Tuning a minibinder against a DUF4065 protein

The target is a DUF4065 domain-containing protein from Bacteroidales. Its binding site combines helices and loops, and the starting design is a 64-residue minibinder with two helices. All structures here are computed models of the pair, and every outcome is a prediction drawn from them, with nothing measured.

Target sequence: MATIQDTYVCNSVVLARYIASYANAYNIGINMTKLQKLLYISYGVYLAVKGERLTNEHPQAWPYGPVFPTTRNKLLKLNLEEIVNFEDDSITDEVKACINLVFRSYGAYNASYLSAWSHQIDSPWDKTTHLPGFKWGNQIPDEYIQPYFQNLLIKKHE

Starting binder: MHINPDLTPEEVQELLEELEKTAREFMKFLKKSKIKFQNGTPTKKQWKKFERFMKKFEDIYDAL

Computed backbone of the complex, before any changes:
């Protein structure tokens, strides 16, 4: 059963540092906007494939798309371009496989493209922002995220 | 919420009001422009305006 529980695999700041380290190792340009979108995509892919929440912070719906605001604020203290060879015990082989897939599929897109992509009609962000009573900063429900990314993975195999 | 401790309550309120106003304009832009990434083909003009909105939101958010 897909989990909507509070359990998670990896601290979001730890994962974000791993993603930045990965980008730097492969000379893939990374800024905060692209990092936030890749983190969101990783969250969704992991939820789709494993049925588990990848990180402790839920993505939130903001006008510039899905974002992890607490994680973002903690990362503002870091020079993303200088993070290299980052490892942690929570970055398991399953997490690494997810990040490899995300970079192979989305790593070449620039931040502007990924941001625009996250706003498409019927995306989890779009559904969330049209809920009755929606306010900016509301959590994007895992119930929207999981099936969206499951469908994307199915389409890739057709 | 992530509030810059150097801001007064009045400055926070101004930024939140600007955010809400800009977000309403952006949602109208998305609806009117039919920016439809399901087809993957926004025009160059639509891209440029989208990017200006994103920059505006980032500036507001970074100030907060």
């Amino acid at each position: 059963m897909a989990t909507i529980q509070d359990t998670y695999v990896c601290n979001s700041v730890v994962l974000a540092r791993y993603i930045a380290s990965y980008a730097n190792a492969y000379n893939i340009g990374i800024n905060m906007t692209k990092l936030q979108k890749l983190l969101y995509i990783s969250y969704g892919v992991y939820l789709a494939v494993k049925g588990e929440r990848l990180t402790n912070e839920h993505p939130q719906a903001w006008p510039y798309g899905p974002v992890f605001p607490t994680t973002r604020n903690k990362l503002l203290k870091l020079n993303l371009e200088e993070i290299v060879n980052f490892e942690d015990d929570s970055i398991t082989d399953e997490v690494k496989a997810c990040i490899n897939l995300v970079f192979r599929s989305y790593g070449a897109y620039n931040a502007s493209y990924l941001s625009a992509w996250s706003h498409q009609i019927d995306s989890p962000w779009d559904k969330t922002t049209h809920l009755p009573g929606f306010k900016w900063g509301n959590q994007i429900p895992d119930e929207y995220i999981q099936p969206y990314f499951q469908n994307l993975l199915i389409k890739k195999h057709e | 919420m992530h509030i810059n401790p150097d801001l007064t309550p009045e400055e926070v309120q101004e930024l939140l009001e600007e955010l809400e106003k800009t977000a309403r304009e952006f949602m109208k832009f998305l609806k009117k422009s039919k920016i439809k990434f399901q087809n993957g083909t926004p025009t160059k003009k639509q891209w440029k305006k989208f990017e200006r909105f994103m920059k505006k939101f980032e500036d507001i958010y970074d100030a907060l």

The site includes target loop residues W62, P63, Y64, I121 and W136, along with helical residues such as S112, A116, H119 and W125. Each mutant is made from, and compared with, the best design so far, called the template.

1. What does K34Q do in the binder's first helix? It makes binding more likely, by the model. The lysine has no lasting contact, whereas glutamine lies against target I121 and hydrogen-bonds to D126 and the backbone of H119. Its shorter, neutral side chain seems to put an amide just within reach of these partners. This mutant becomes the template.

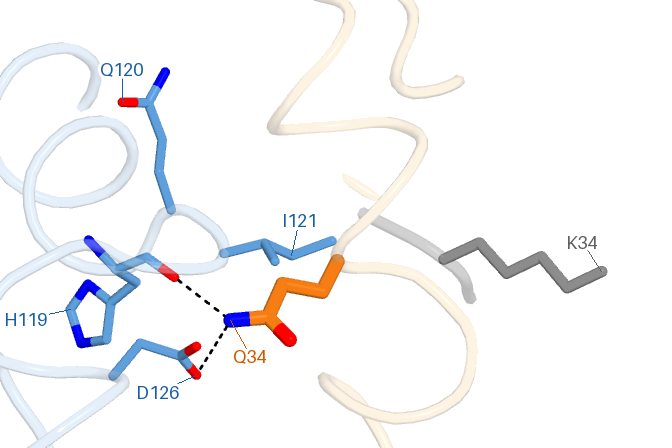
K34Q with the old side chain in gray, the new one in orange, and target H119, Q120, I121 and D126 in blue. The close-ups each come from a single predicted structure, whose polar contacts are dashed; only those that persist from model to model count as bonds in the text.

2. How does W47S fare in the second helix? The model finds it far less likely to bind. Tryptophan covers target S112 and A116, while serine keeps no stable contact. Such small target residues probably need a broad partner to bury them.

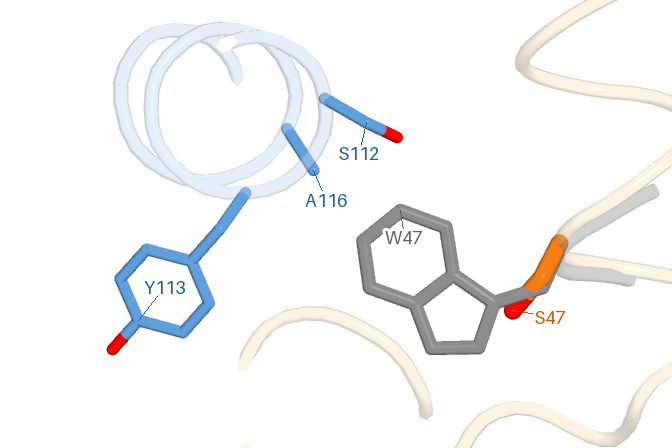
W47S beside target S112, Y113 and A116.

3. What follows from E20L in the first helix? Predicted binding becomes much less likely. Both side chains only graze target W136, so the local contacts do not explain the drop. Elsewhere, the backbone of binder F37 gains a hydrogen bond to target Q120, while the losses include binder Q34's bond to target D126.

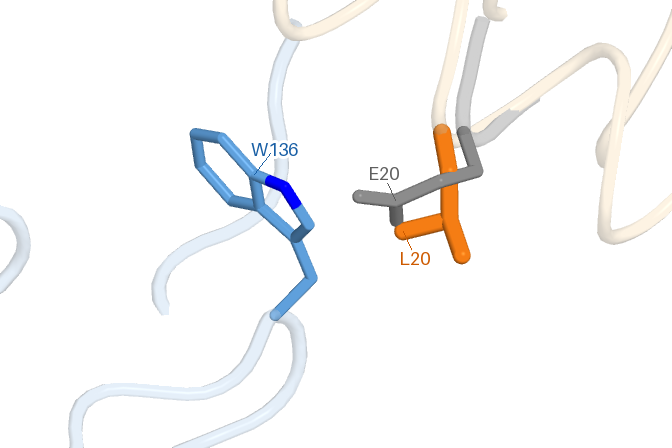
E20L near target W136.

4. And F50I, in the second helix? By the model, the chance of binding falls steeply. Phenylalanine rests against target S115, A116 and H119, but isoleucine merely brushes S112 and A116. The binder shifts, rearranging its first-helix contacts and losing Q34's bond to target H119. The flat ring appears to seat the binder in a way a branched chain cannot.

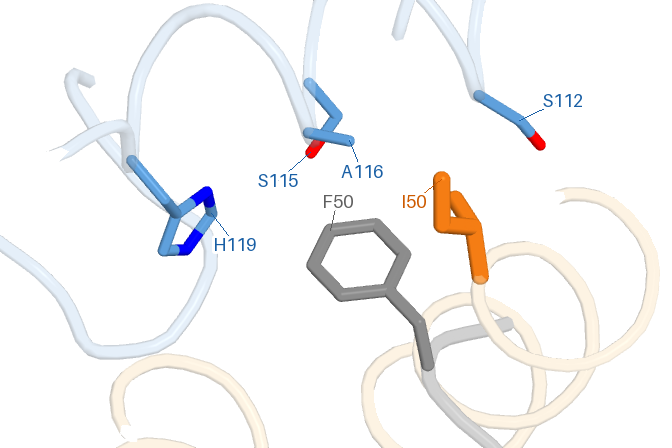
F50I with target S112, S115, A116 and H119.

5. What happens with W47N? This mutant is far less likely to bind, and the model cannot place it reliably. Like serine, asparagine is smaller and more polar than tryptophan, and presumably cannot replace its cover over target S112 and A116.

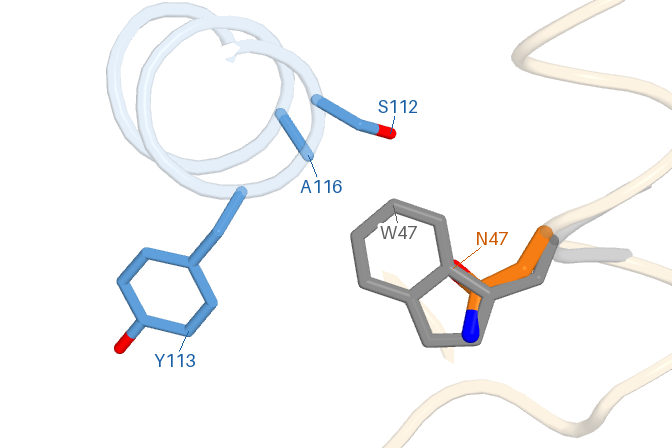
W47N beside target S112, Y113 and A116.

6. How does the first helix take M27F? The predicted likelihood of binding drops sharply. Phenylalanine meets target W125 and W136 just as methionine does, but binder A23 leaves target P63, binder Q34 loses its bond to D126, and binder Q38 stops leaning on I121. A rigid ring may fit these tryptophans only at its neighbors' expense.

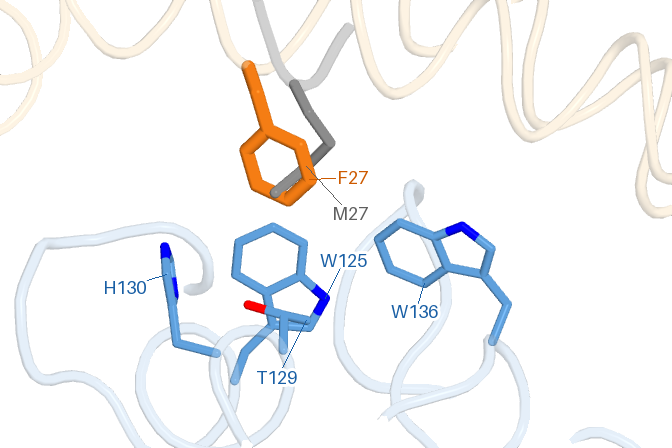
M27F among target W125, T129, H130 and W136.

7. What about F26L, one residue earlier? The model rates it less likely to bind. Phenylalanine lies against target H119, whereas leucine touches P63 instead, and binder Q38 loses its packing against target I121. Leucine is still hydrophobic, but a ring probably suits the histidine better.

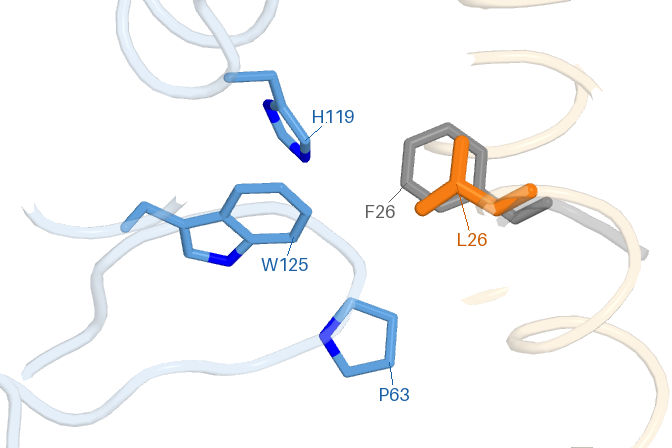
F26L with target P63, H119 and W125.

8. Where does M27H lead? Binding is much less likely in the model, which finds no dependable arrangement for the pair. Histidine is stiffer and more polar than methionine. Together with M27F, this suggests that target W125 and W136 prefer a flexible, nonpolar partner.

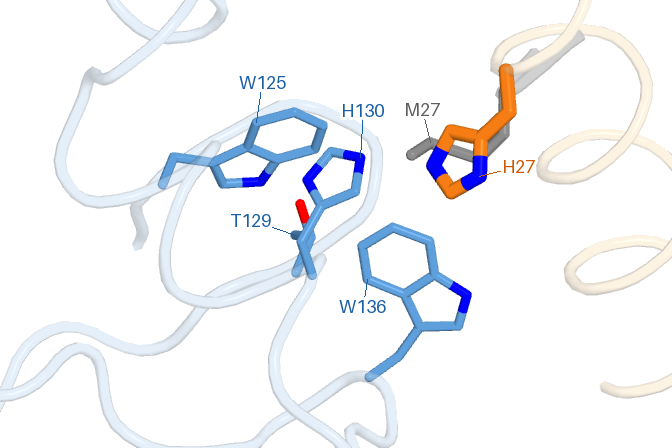
M27H among target W125, T129, H130 and W136.

9. What is the effect of A23E in the first helix? The mutant is predicted to be far less likely to bind. Glutamate keeps alanine's contacts with target P63 and W136 and even adds a hydrogen bond to W136. The cost of fitting a larger, charged group into this nonpolar spot may outweigh that bond.

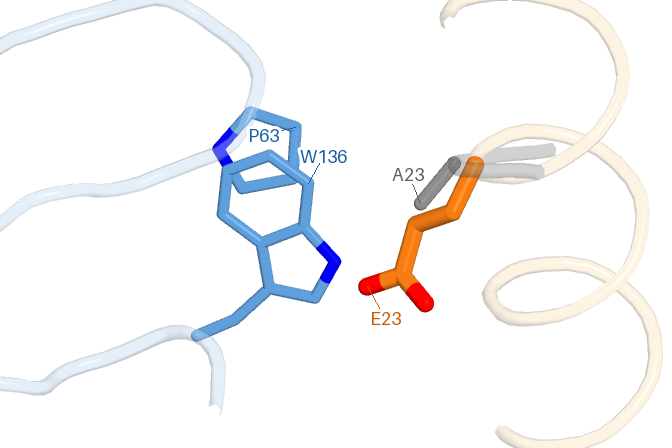
A23E beside target P63 and W136.

10. How does F26V compare with the template? Its modeled chance of binding is far lower, and its placement is uncertain. Valine is shorter than leucine and less suited to a helix, so it may be an even poorer substitute for the ring against target H119.

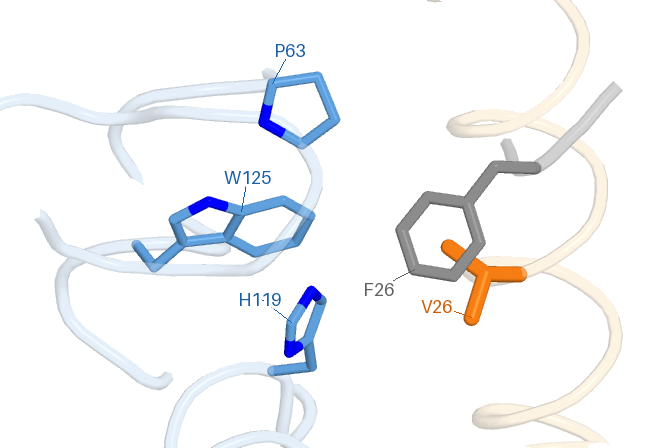
F26V with target P63, H119 and W125.

11. What does L30F bring to the first helix? It makes binding much less likely, by the model. Leucine contacts target W125, but phenylalanine meets H119 instead, and binder M54 loses its own contact with that histidine. The ring may be crowding an occupied patch.

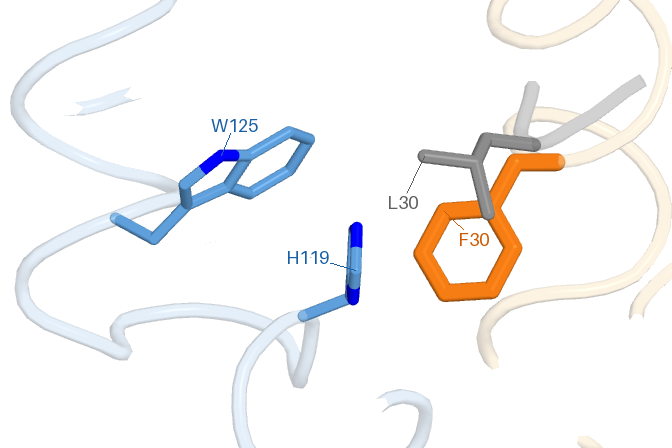
L30F near target H119 and W125.

12. What comes of F57W in the second helix? The model judges binding far less likely. Phenylalanine spans target P63 and Y64, while tryptophan keeps only P63, and binder M27 parts from target W136. The larger ring seems to fit this loop poorly.

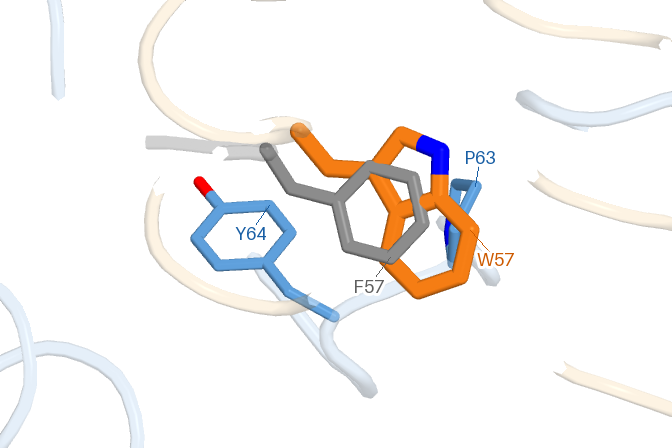
F57W beside target P63 and Y64.

13. Does H2Q, in the binder's opening loop, change anything? Predicted binding is about as likely as before, and the template stays. Histidine touches target N73 and glutamine has no regular partner, so that contact appears to contribute little.

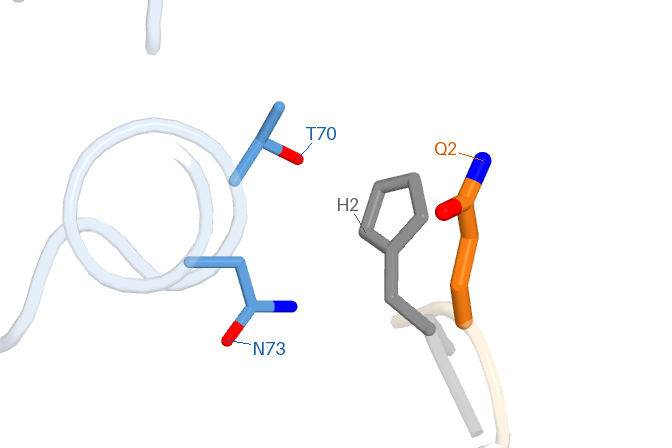
H2Q near target T70 and N73.

14. How does F57Y turn out? It is much less likely to bind, according to the model, and yields no trustworthy complex. Tyrosine adds only a hydroxyl to the ring that meets target P63 and Y64. As with tryptophan, there may be no room for extra bulk or polarity.

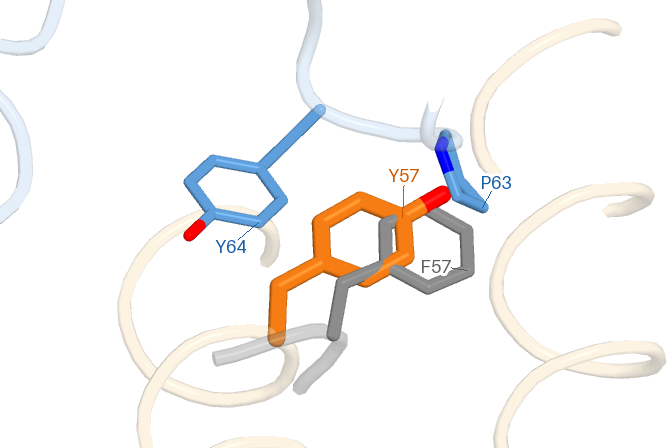
F57Y beside target P63 and Y64.

15. What does Q34V do? The computed prospect of binding falls a long way. Valine gives up glutamine's hydrogen bonds to target H119 and D126 and its contact with I121. Nearby, binder Q38 loses its bond to the target I121 backbone. Since neither valine nor lysine engages here, both reach and amide chemistry probably matter.

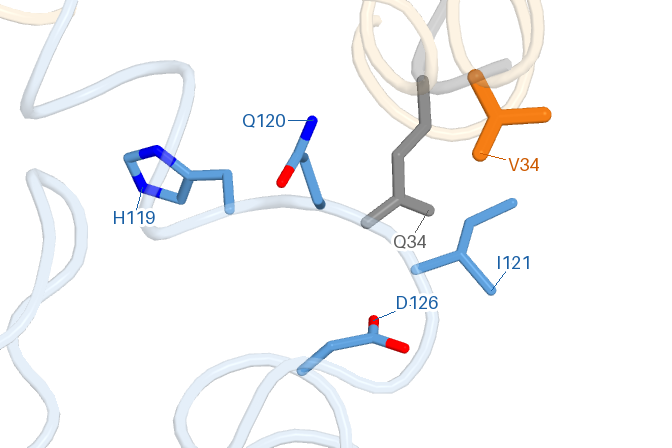
Q34V with target H119, Q120, I121 and D126.

16. And E51Y, in the second helix? The model makes this mutant far less likely to bind. Glutamate sits against target S112 and hydrogen-bonds to it, whereas tyrosine only skims it. The bulky ring apparently cannot present a comparable acceptor to the serine hydroxyl.

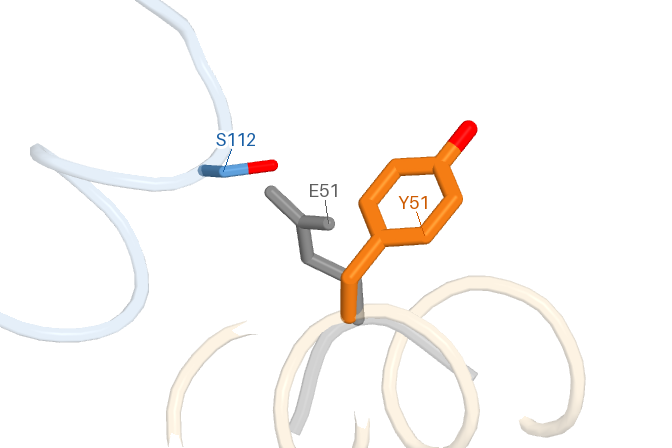
E51Y beside target S112.

17. What happens with Y61M, near the end of the second helix? Binding becomes more likely, by the model. Tyrosine contacts target Y64 and R72 and hydrogen-bonds to the P69 backbone. Methionine keeps Y64 and trades the rest for target W62. A pliable, nonpolar chain against these aromatic rings may be worth more than the lost contacts. This mutant is the new template.

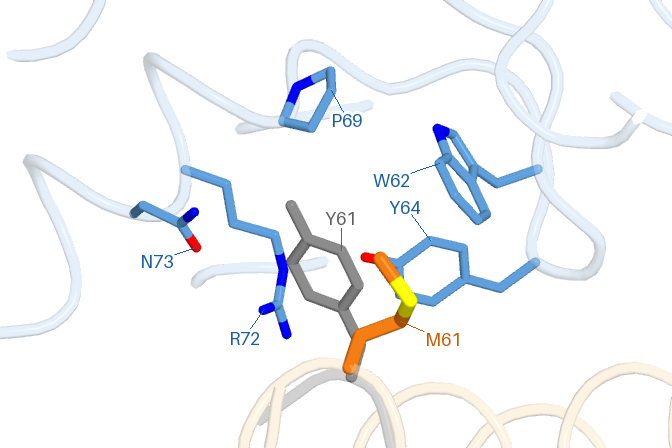
Y61M among target W62, Y64, P69, R72 and N73.

18. How does A23L fare on this template? It is predicted to be much less likely to bind, with no reliable placement. Alanine tucks against target P63 and W136. Since nonpolar leucine and charged glutamate both do badly, size is the likely constraint.

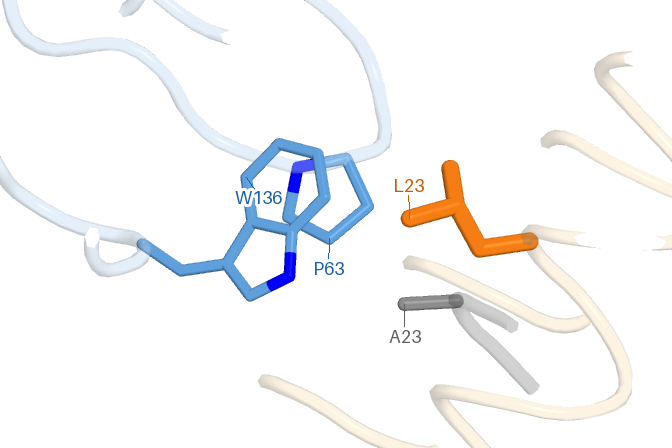
A23L beside target P63 and W136.

The best design overall is K34Q+Y61M, which the model finds far more likely to bind than the starting binder.

Final binder: MHINPDLTPEEVQELLEELEKTAREFMKFLKKSQIKFQNGTPTKKQWKKFERFMKKFEDIMDAL

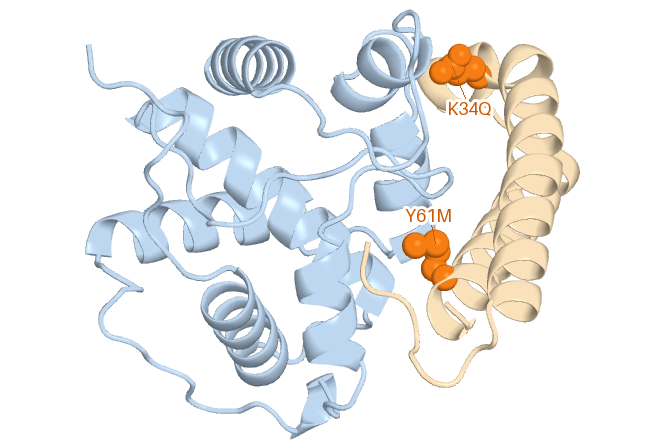
The final complex, with the target in pale blue, the binder in pale orange, and the K34Q+Y61M side chains as orange spheres.

The predictions favor a closely fitted hydrophobic core. They call for aromatic rings at binder W47 over target S112, Y113 and A116, at binder F26 and F50 against target H119, and at binder F57 against target P63 and Y64. Flexible methionines suit the target's aromatic pairs, with binder M27 at W125 and W136 and binder M61 at W62 and Y64. Binder L30 does best as an aliphatic partner for target W125, and binder A23 as a small one for P63 and W136.

Around that core, they favor well-placed polar groups: the amide of binder Q34 for target H119 and D126, and the carboxylate of binder E51 for target S112. Binder Q38, E58 and D62 also make polar contacts, with target I121, T33 and R72 respectively, though no mutant tests them.

The predictions argue against shrinking the rings at binder positions 26, 47 and 50, enlarging 23 or 57, putting rings at 27, 30 or 51, and giving up the amide at 34. They also disfavor leucine at binder position 20, even though it sits at the very edge of the interface.